Scientist: The target is a thioredoxin domain-containing protein from hard ticks (Ixodidae), possibly just one domain of it: MDLFRGKTLLKKDGTTMSADGALRNKRLICIYFAAQWCPPCRVFTPLLARAYRKAKDEGLPIEVVFVSSDRNVNDMTAYVKSDHEDWPSLPYGDALQAGLRARYKVAGIPTLVVVKADGALVSANGRPDVQTKGSRAFKDWLSCI

The starting design is a 65-residue minibinder: MSREEEEELEEDERFIRKFLRLLAKYKRYAARIGDPELKRWWEEQIEEFEEILLDLIALYERRKA

Modelled complex:
Amino acid sequence: MDLFRGKTLLKKDGTTMSADGALRNKRLICIYFAAQWCPPCRVFTPLLARAYRKAKDEGLPIEVVFVSSDRNVNDMTAYVKSDHEDWPSLPYGDALQAGLRARYKVAGIPTLVVVKADGALVSANGRPDVQTKGSRAFKDWLSCI
Amino acid sequence: MSREEEEELEEDERFIRKFLRLLAKYKRYAARIGDPELKRWWEEQIEEFEEILLDLIALYERRKA
Repeated sequence: MDLFRGKTLLKKDGTTMSADGALRNKRLICIYFAAQWCPPCRVFTPLLARAYRKAKDEGLPIEVVFVSSDRNVNDMTAYVKSDHEDWPSLPYGDALQAGLRARYKVAGIPTLVVVKADGALVSANGRPDVQTKGSRAFKDWLSCI
Repeated sequence: MSREEEEELEEDERFIRKFLRLLAKYKRYAARIGDPELKRWWEEQIEEFEEILLDLIALYERRKA
């Protein structure tokens, strides 16, 4: 079943979309746990953003969903505006945040959990792959599914 | 080298400059922390930041060469 079934996601421009619409026909979903106050997130997010843009420009069937650990919605909004690409976010304070952290055993940030459309785990943390491979990380994950 | 590759190198140069300045800022902040547990936490964050930045620098140097 779809991890985000029935959810509304937030776009970078402040508008909303259904998770069903955002994730339709995506084979790979990368759940990005991060926060503006986290120094490693400040260097990693721009690298993920570039890798994501290249992957999307190539038409790869992937999506990133940001799950904020920011301390308030204003910090989350500022972070998305300054550092993020056009990937959707789980709205600040949504109860699904805790469920996703528990399901995938997310202990720290930045963490990039890579899953299939049905939620099956592909990588518990894809950050090292993005750091060393850039956009090729997405291609490699797709080849494993 | 393609135009796309030149643009990526230029972007990496800008990122590296920005991140080196930010790293120095974090190190100066951590140096002033008195509380041992908070200081250790910050040092761990800075180490992780450095690791990511070094990966970027290594890739940049390989492509530039």

How does it sit?

Colleague: Every structure and binding outcome here is computed rather than measured. Two binder helices lie against the target. The first sets Phe15 and Phe19 on target Pro46 and its neighbours, with acidic residues near target Arg50 and Lys54. The second runs from target Trp37 and Pro39 to Thr132.

Scientist: Is F15E+Y26L+L59F bad news for binding?

Colleague: Yes, very bad news: no reliable complex is predicted. Binder Phe15 covered target Pro46 and Leu47, Tyr26 met target Pro39, and Leu59 met target Thr132. A charge on the nonpolar patch may be costly, but the three mutations cannot be separated.

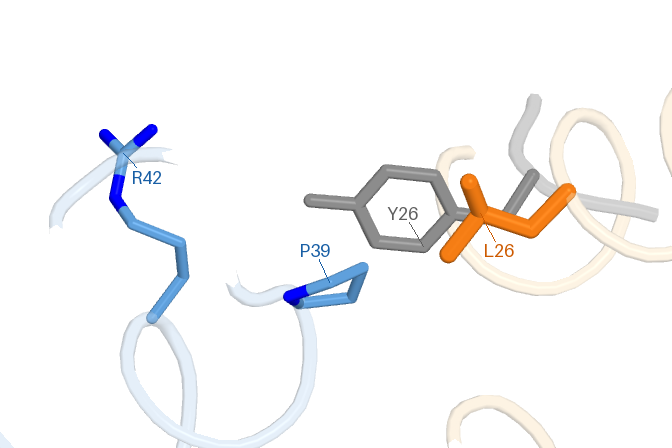
Y26L beside target Pro39 and Arg42, with the old side chain gray, the new one orange and target residues blue. Each close-up shows one of several predicted models, with close polar atoms joined by dashes; the text goes by what most predictions agree on, which may be fewer bonds.

Scientist: Is binding diminished by Q45I?

Colleague: Yes, predicted binding falls sharply, leaving no dependable pose. Binder Gln45, in the second helix, rested on target Pro39. Isoleucine branches close to the backbone and lacks the amide, so shape or polarity may matter here.

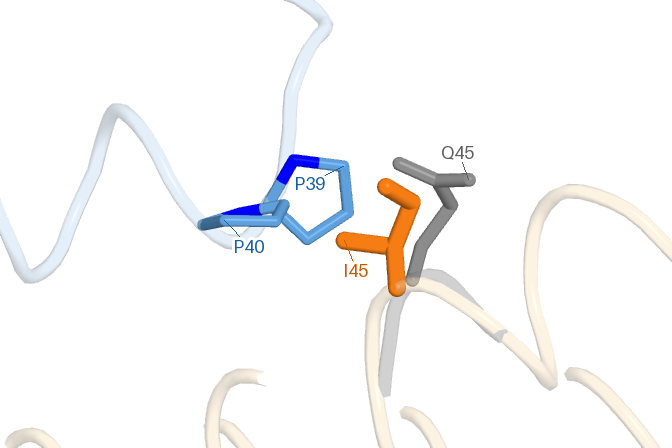
Q45I, overlaid on the earlier pose, near target Pro39 and Pro40.

Scientist: Characterise the effect of L56F.

Colleague: Strongly favourable in the prediction, and it becomes the incumbent. Binder Leu56 touched only target Leu47, whereas phenylalanine also reaches Pro46. The larger ring probably fills this nonpolar patch better, outweighing the lost salt bridge from binder Glu8 to target Lys54.

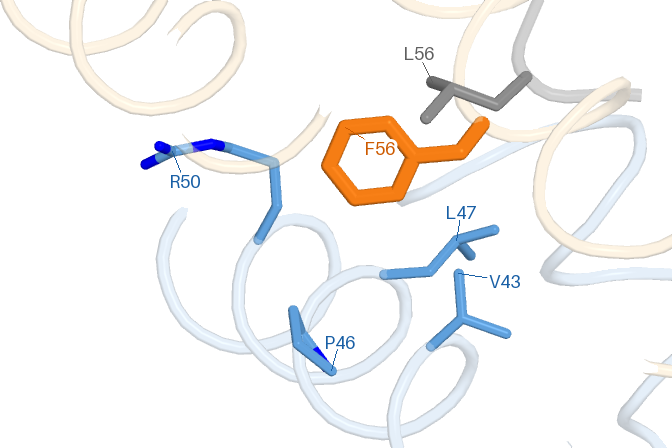
L56F with target Val43, Pro46, Leu47 and Arg50.

Scientist: Does E8S+W41E+I52V weaken the interaction?

Colleague: Yes, severely, and the predicted placement becomes uncertain. Binder Glu8 paired with target Arg50, while Trp41 only grazed the target. Binder Ile52 nestled among target Pro40, Val43, Phe44, Arg127 and Gln131, where the shorter valine could leave a gap.

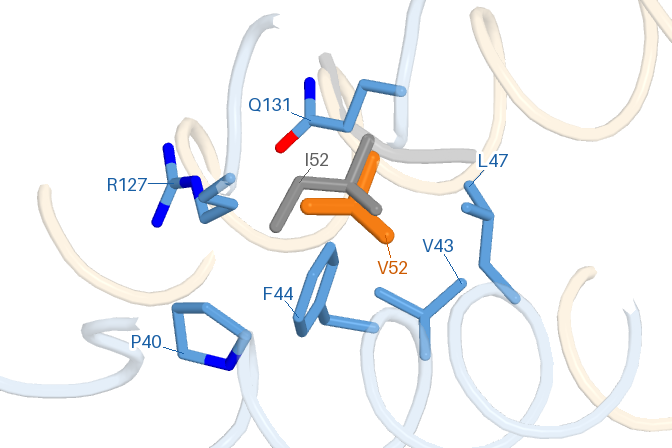
I52V, overlaid on the earlier pose, among target Pro40, Val43, Phe44 and Gln131.

Scientist: Does D55P leave binding intact?

Colleague: No, predicted binding is badly impaired. Binder Asp55 hydrogen-bonded to target Gln131, while proline makes no lasting contact. Binder Ile52 also loses target Phe44, suggesting that proline, which lacks a backbone NH, distorts the second helix.

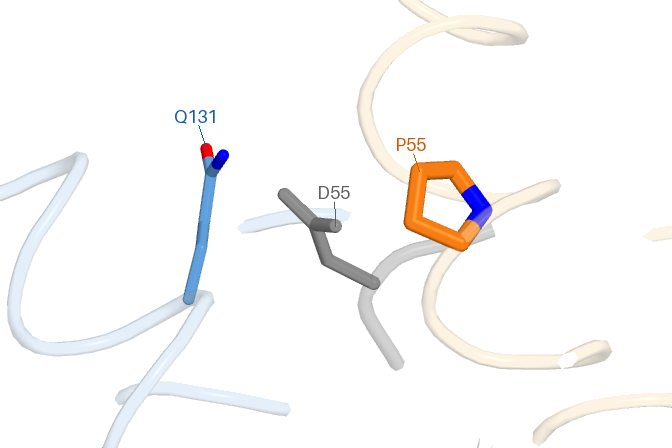
D55P beside target Gln131.

Scientist: Is F49V+L53V+D55Y bad news?

Colleague: Neither good nor bad in the prediction, so the incumbent stays. Binder Val49 keeps the phenylalanine's contacts with target Pro39, Pro40 and Val43, though binder residue 53 now only brushes that valine. Binder Tyr55 trades the hydrogen bond to target Gln131 for packing against Thr132, so that bond seems dispensable here.

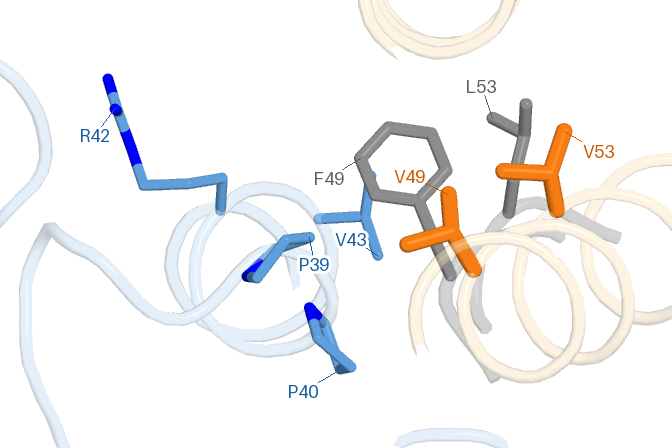
F49V+L53V near target Pro39, Pro40 and Val43.

Scientist: Is binding diminished by F15L+A58G+L59F?

Colleague: No, predicted binding is enhanced, making this the incumbent. Binder Phe59 lies against target Thr132, Lys133 and Gly134, where leucine met Leu47, Lys133 and Gly134. Binder Leu15 eases off target Pro46, Phe19 gains target Leu47, and position 58 still has no steady contact. The new ring may suit that surface, but the credit belongs to the set.

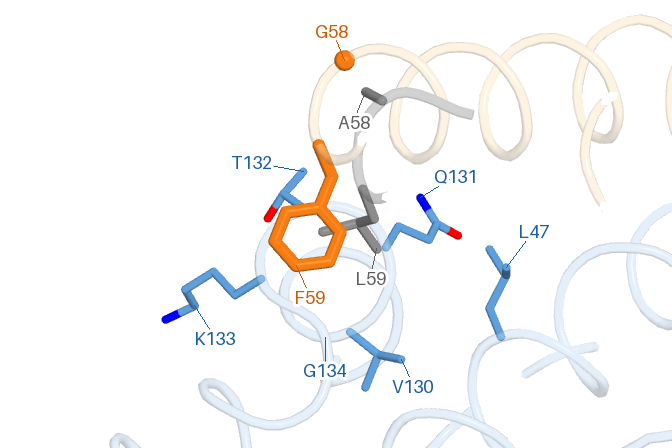
L59F+A58G near target Thr132, Lys133 and Gly134.

Scientist: Characterise F19V+Y26F+Q45V.

Colleague: Very unfavourable, with no trustworthy pose predicted. Binder Phe19 spanned target Val43, Pro46 and Leu47, while Tyr26 and Gln45 both met target Pro39. Valine at 45 branches like the earlier isoleucine, which makes it a suspect, though shrinking residue 19 may contribute.

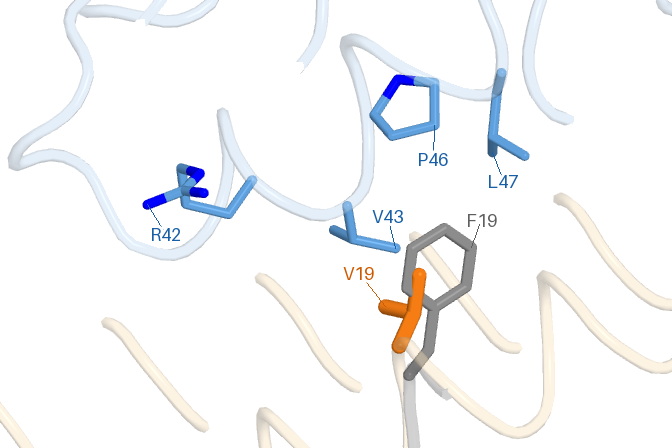
F19V, overlaid on the earlier pose, near target Val43, Pro46 and Leu47.

Scientist: Does F19Y+Y26F+E48D weaken the interaction?

Colleague: Yes, the modelled interaction weakens. Binder Tyr19 loses target Leu47, perhaps because a hydroxyl suits that nonpolar spot poorly. Binder Phe26 still meets target Pro39. The shorter binder Asp48 keeps its salt bridge to target Arg127 but stops packing against it.

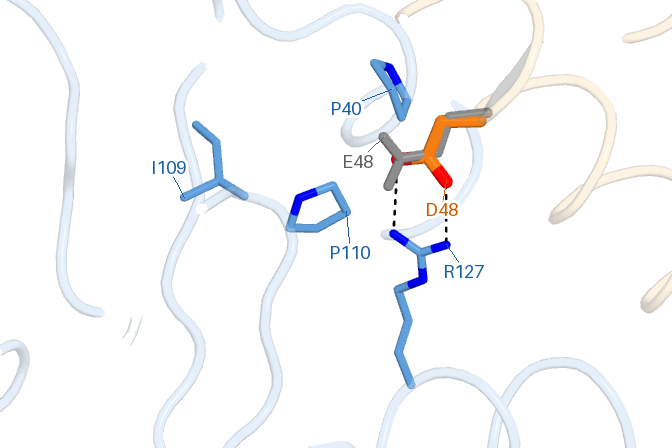
E48D with target Pro40 and Arg127.

Scientist: Does F59V leave binding intact?

Colleague: No, it greatly impairs predicted binding. The binder's ring covered target Thr132 through Gly134, while valine just skims Gln131 and Thr132. Binder Arg62 also loses its hydrogen bond to the backbone of target Thr132. This end of the helix apparently needs more reach than valine offers.

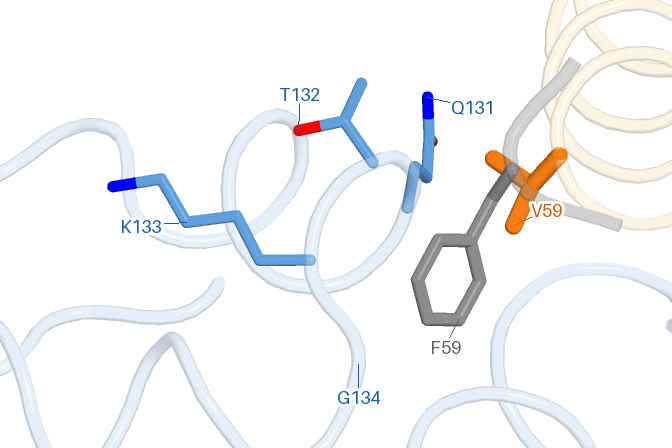
F59V near target Gln131, Thr132, Lys133 and Gly134.

Scientist: Is E11Q+F49W+I52K bad news?

Colleague: Yes, very: the prediction finds no convincing arrangement. Binder Glu11 formed salt bridges with target Arg50 and Arg53. Tryptophan at 49 may crowd the target's prolines, and lysine at 52 would put a positive charge in a largely nonpolar pocket beside target Arg127.

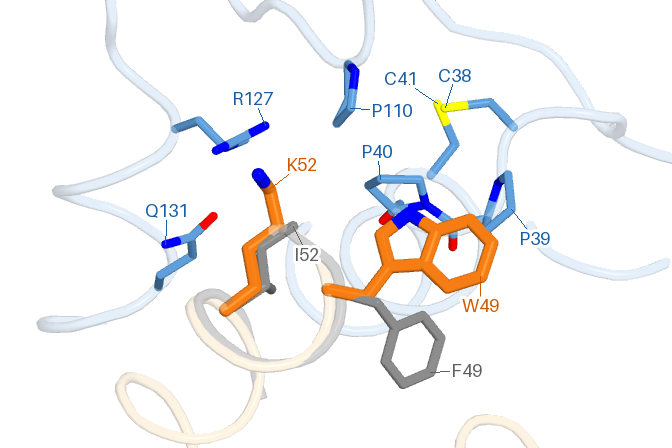
I52K+F49W, overlaid on the earlier pose, near target Pro39, Pro40 and Arg127.

Scientist: Is binding diminished by E8Y+Q45V+F59Y?

Colleague: Yes, greatly, and the predicted pose is unreliable. The binder gives up the acid that paired with target Lys54 and adds a hydroxyl to the ring facing target Thr132 through Gly134. Since Gln45 is replaced again, tyrosine at 59 cannot be judged alone.

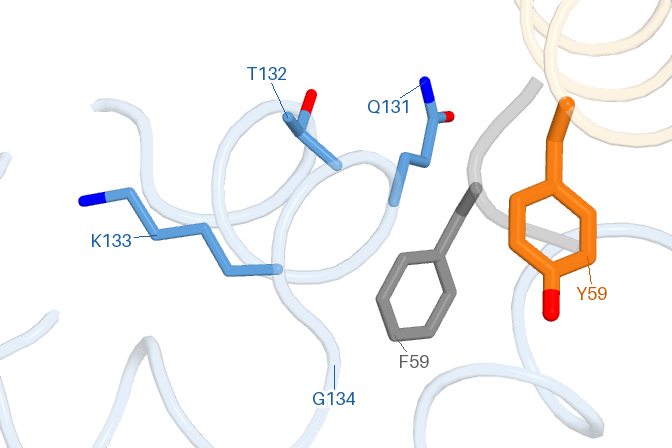
F59Y near target Thr132, Lys133 and Gly134.

Scientist: Characterise Q45F+I52Q+F59T.

Colleague: Highly unfavourable, with no credible complex predicted. The binder loses the glutamine against target Pro39 and Pro40, the isoleucine reaching target Phe44, and the ring over target Thr132. Polar side chains at those last two sites would plausibly pack poorly.

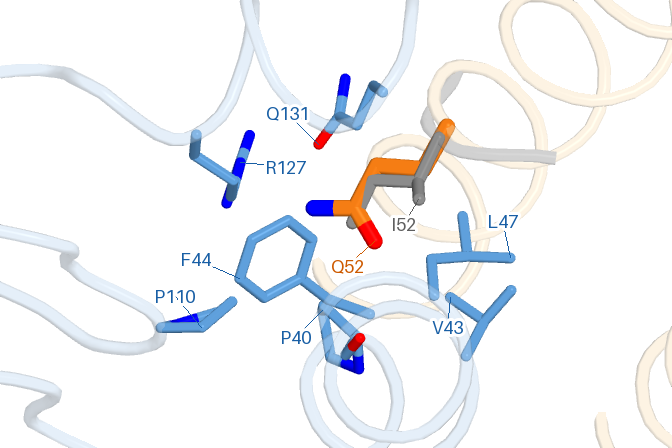
I52Q, overlaid on the earlier pose, among target Pro40, Val43, Phe44 and Arg127.

Scientist: Does E8S+I52V+D55E weaken the interaction?

Colleague: Yes, drastically; the model settles on no clear pose. Binder Glu8 paired with target Lys54, and Asp55 hydrogen-bonded to target Gln131. E8S and I52V now appear together in two large losses, suggesting that the lost charge, the smaller pocket residue, or both are responsible.

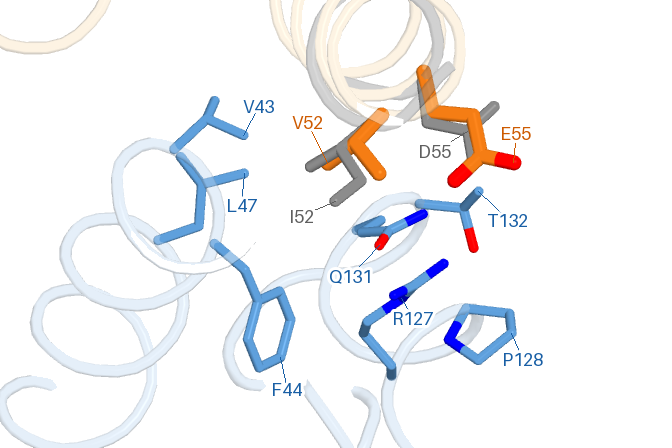
I52V+D55E, overlaid on the earlier pose, near target Phe44, Gln131 and Thr132.

Scientist: Does E48Q+F49K+F56Q leave binding intact?

Colleague: No, predicted binding suffers heavily and the placement is uncertain. The binder loses the charge that paired with target Arg127, and polar side chains replace the rings on target Val43 and Leu47. Any of these could hurt.

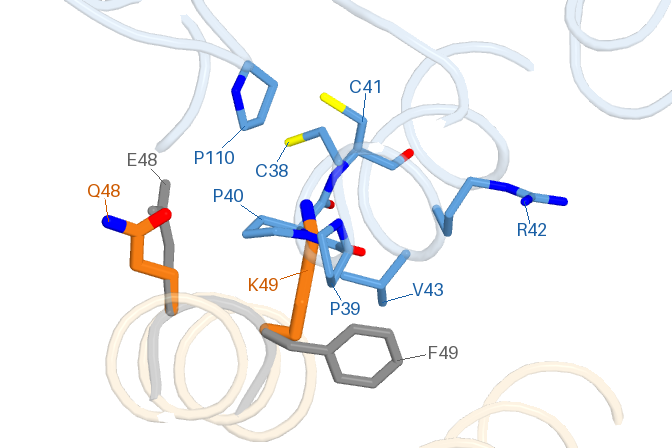
F49K+E48Q, overlaid on the earlier pose, near target Pro39, Pro40 and Val43.

Scientist: Is E11K+F19L+F49S bad news?

Colleague: No, it is good news in the prediction, and this becomes the incumbent. Binder Leu19 and Ser49 each retain only target Val43, and Lys11 replaces salt bridges with a like charge near target Arg50. Meanwhile, binder Glu8 switches from target Lys54 to Arg50, Leu15 settles on target Pro46, and Leu22 meets target Arg42. Smaller side chains may let the helices reseat, but the contacts do not fully explain the gain.

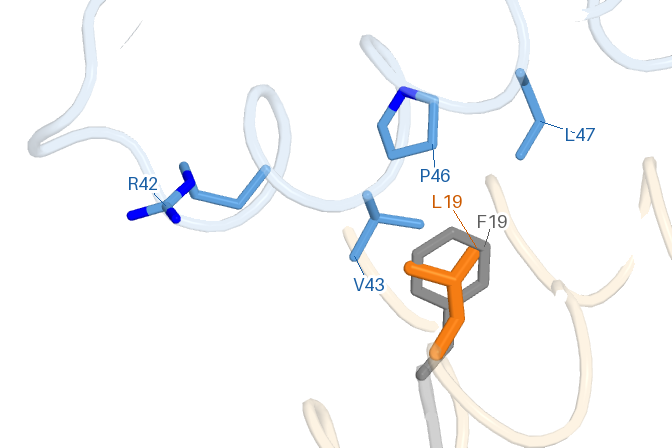
F19L with target Arg42, Val43, Pro46 and Leu47.

Scientist: Is binding diminished by E8F+L19G+I52M?

Colleague: Yes, markedly, in the prediction. Binder Phe8 packs against target Arg50 but cannot pair charges, and Gly19 loses target Val43 and may loosen the first helix. Binder Met52 keeps the pocket contacts and adds target Pro110, yet binder Glu48 loses its salt bridge to target Arg127.

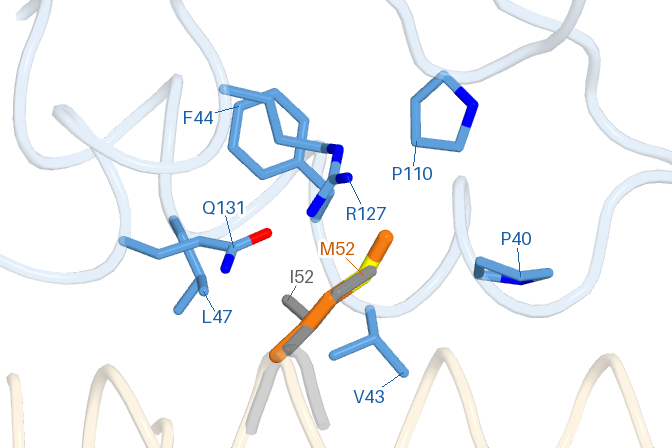
I52M among target Pro40, Val43, Phe44, Pro110 and Arg127.

Scientist: Characterise K11Y+L15W+L22E.

Colleague: Strongly unfavourable for predicted binding. Binder Tyr11 gains a hydrogen bond to target Arg53, and Trp15 still meets target Pro46. However, binder Glu22 loses the leucine's packing on target Arg42, and Glu8 shifts its salt bridge from target Arg50 to Lys54. These changes hardly explain so large a drop.

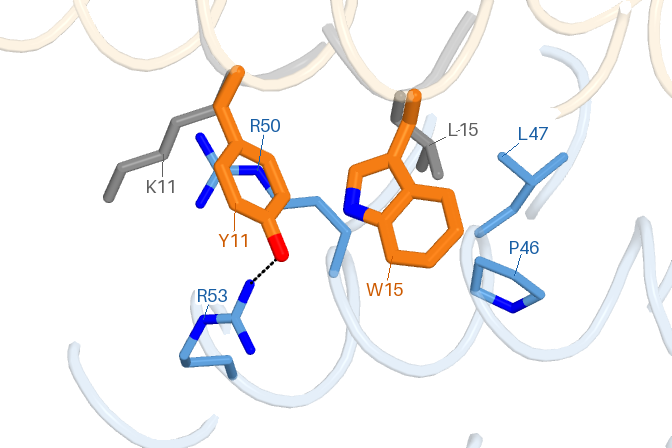
K11Y+L15W near target Pro46, Arg50 and Arg53.

Scientist: Does E8D+Y26F+R63K weaken the interaction?

Colleague: No, the predicted interaction is essentially unaffected, and the incumbent stays. Binder Asp8 pairs with both target Arg50 and Lys54, while Phe26 keeps target Pro39 and adds Arg42. Binder Lys63 brings a like charge near target Arg50 and Lys54, possibly offsetting those gains.

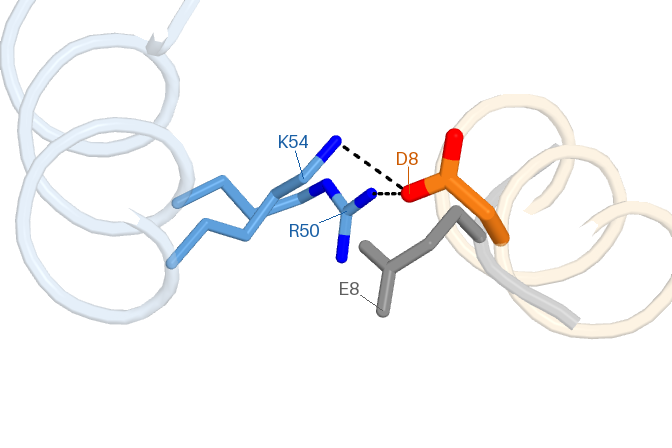
E8D with target Arg50 and Lys54.

Scientist: Which design is best overall?

Colleague: The one carrying E11K+F15L+F19L+F49S+L56F+A58G+L59F, predicted to bind far better than the start and with a confidently modelled interface: MSREEEEELEKDERLIRKLLRLLAKYKRYAARIGDPELKRWWEEQIEESEEILLDFIGFYERRKA

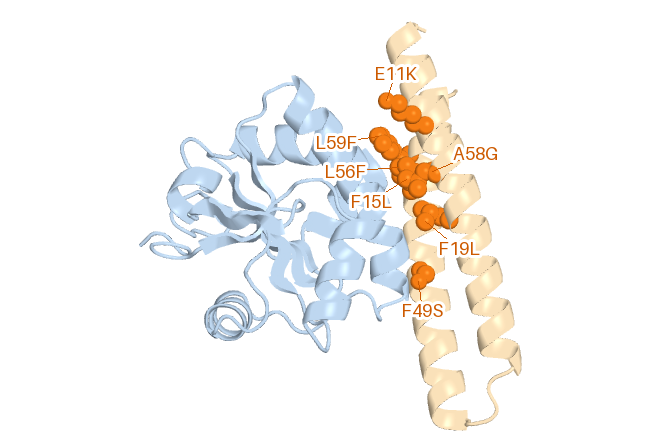
The final complex, with the target pale blue, the binder pale orange and side chains that differ from the start as orange spheres.

Scientist: What does this target want from a binder?

Colleague: The predictions favour an interface built on the binder's second helix: Gln45 against target Pro39, Ile52 in the pocket around target Phe44, Phe56 on target Leu47, and Phe59 across target Thr132 through Gly134. Single mutations support the choices at 45, 56 and 59, while the evidence for 52 comes from combinations.

They also favour acids at binder positions 8 and 48, facing target Arg50 or Lys54 and Arg127 respectively. Leucines at binder 15, 19 and 22 suffice along the target's helix, position 49 can be small, and 26 accepts tyrosine or phenylalanine. The predictions argue against isoleucine at 45, proline at 55 and valine at 59 and, less directly, against polar or smaller residues at 52.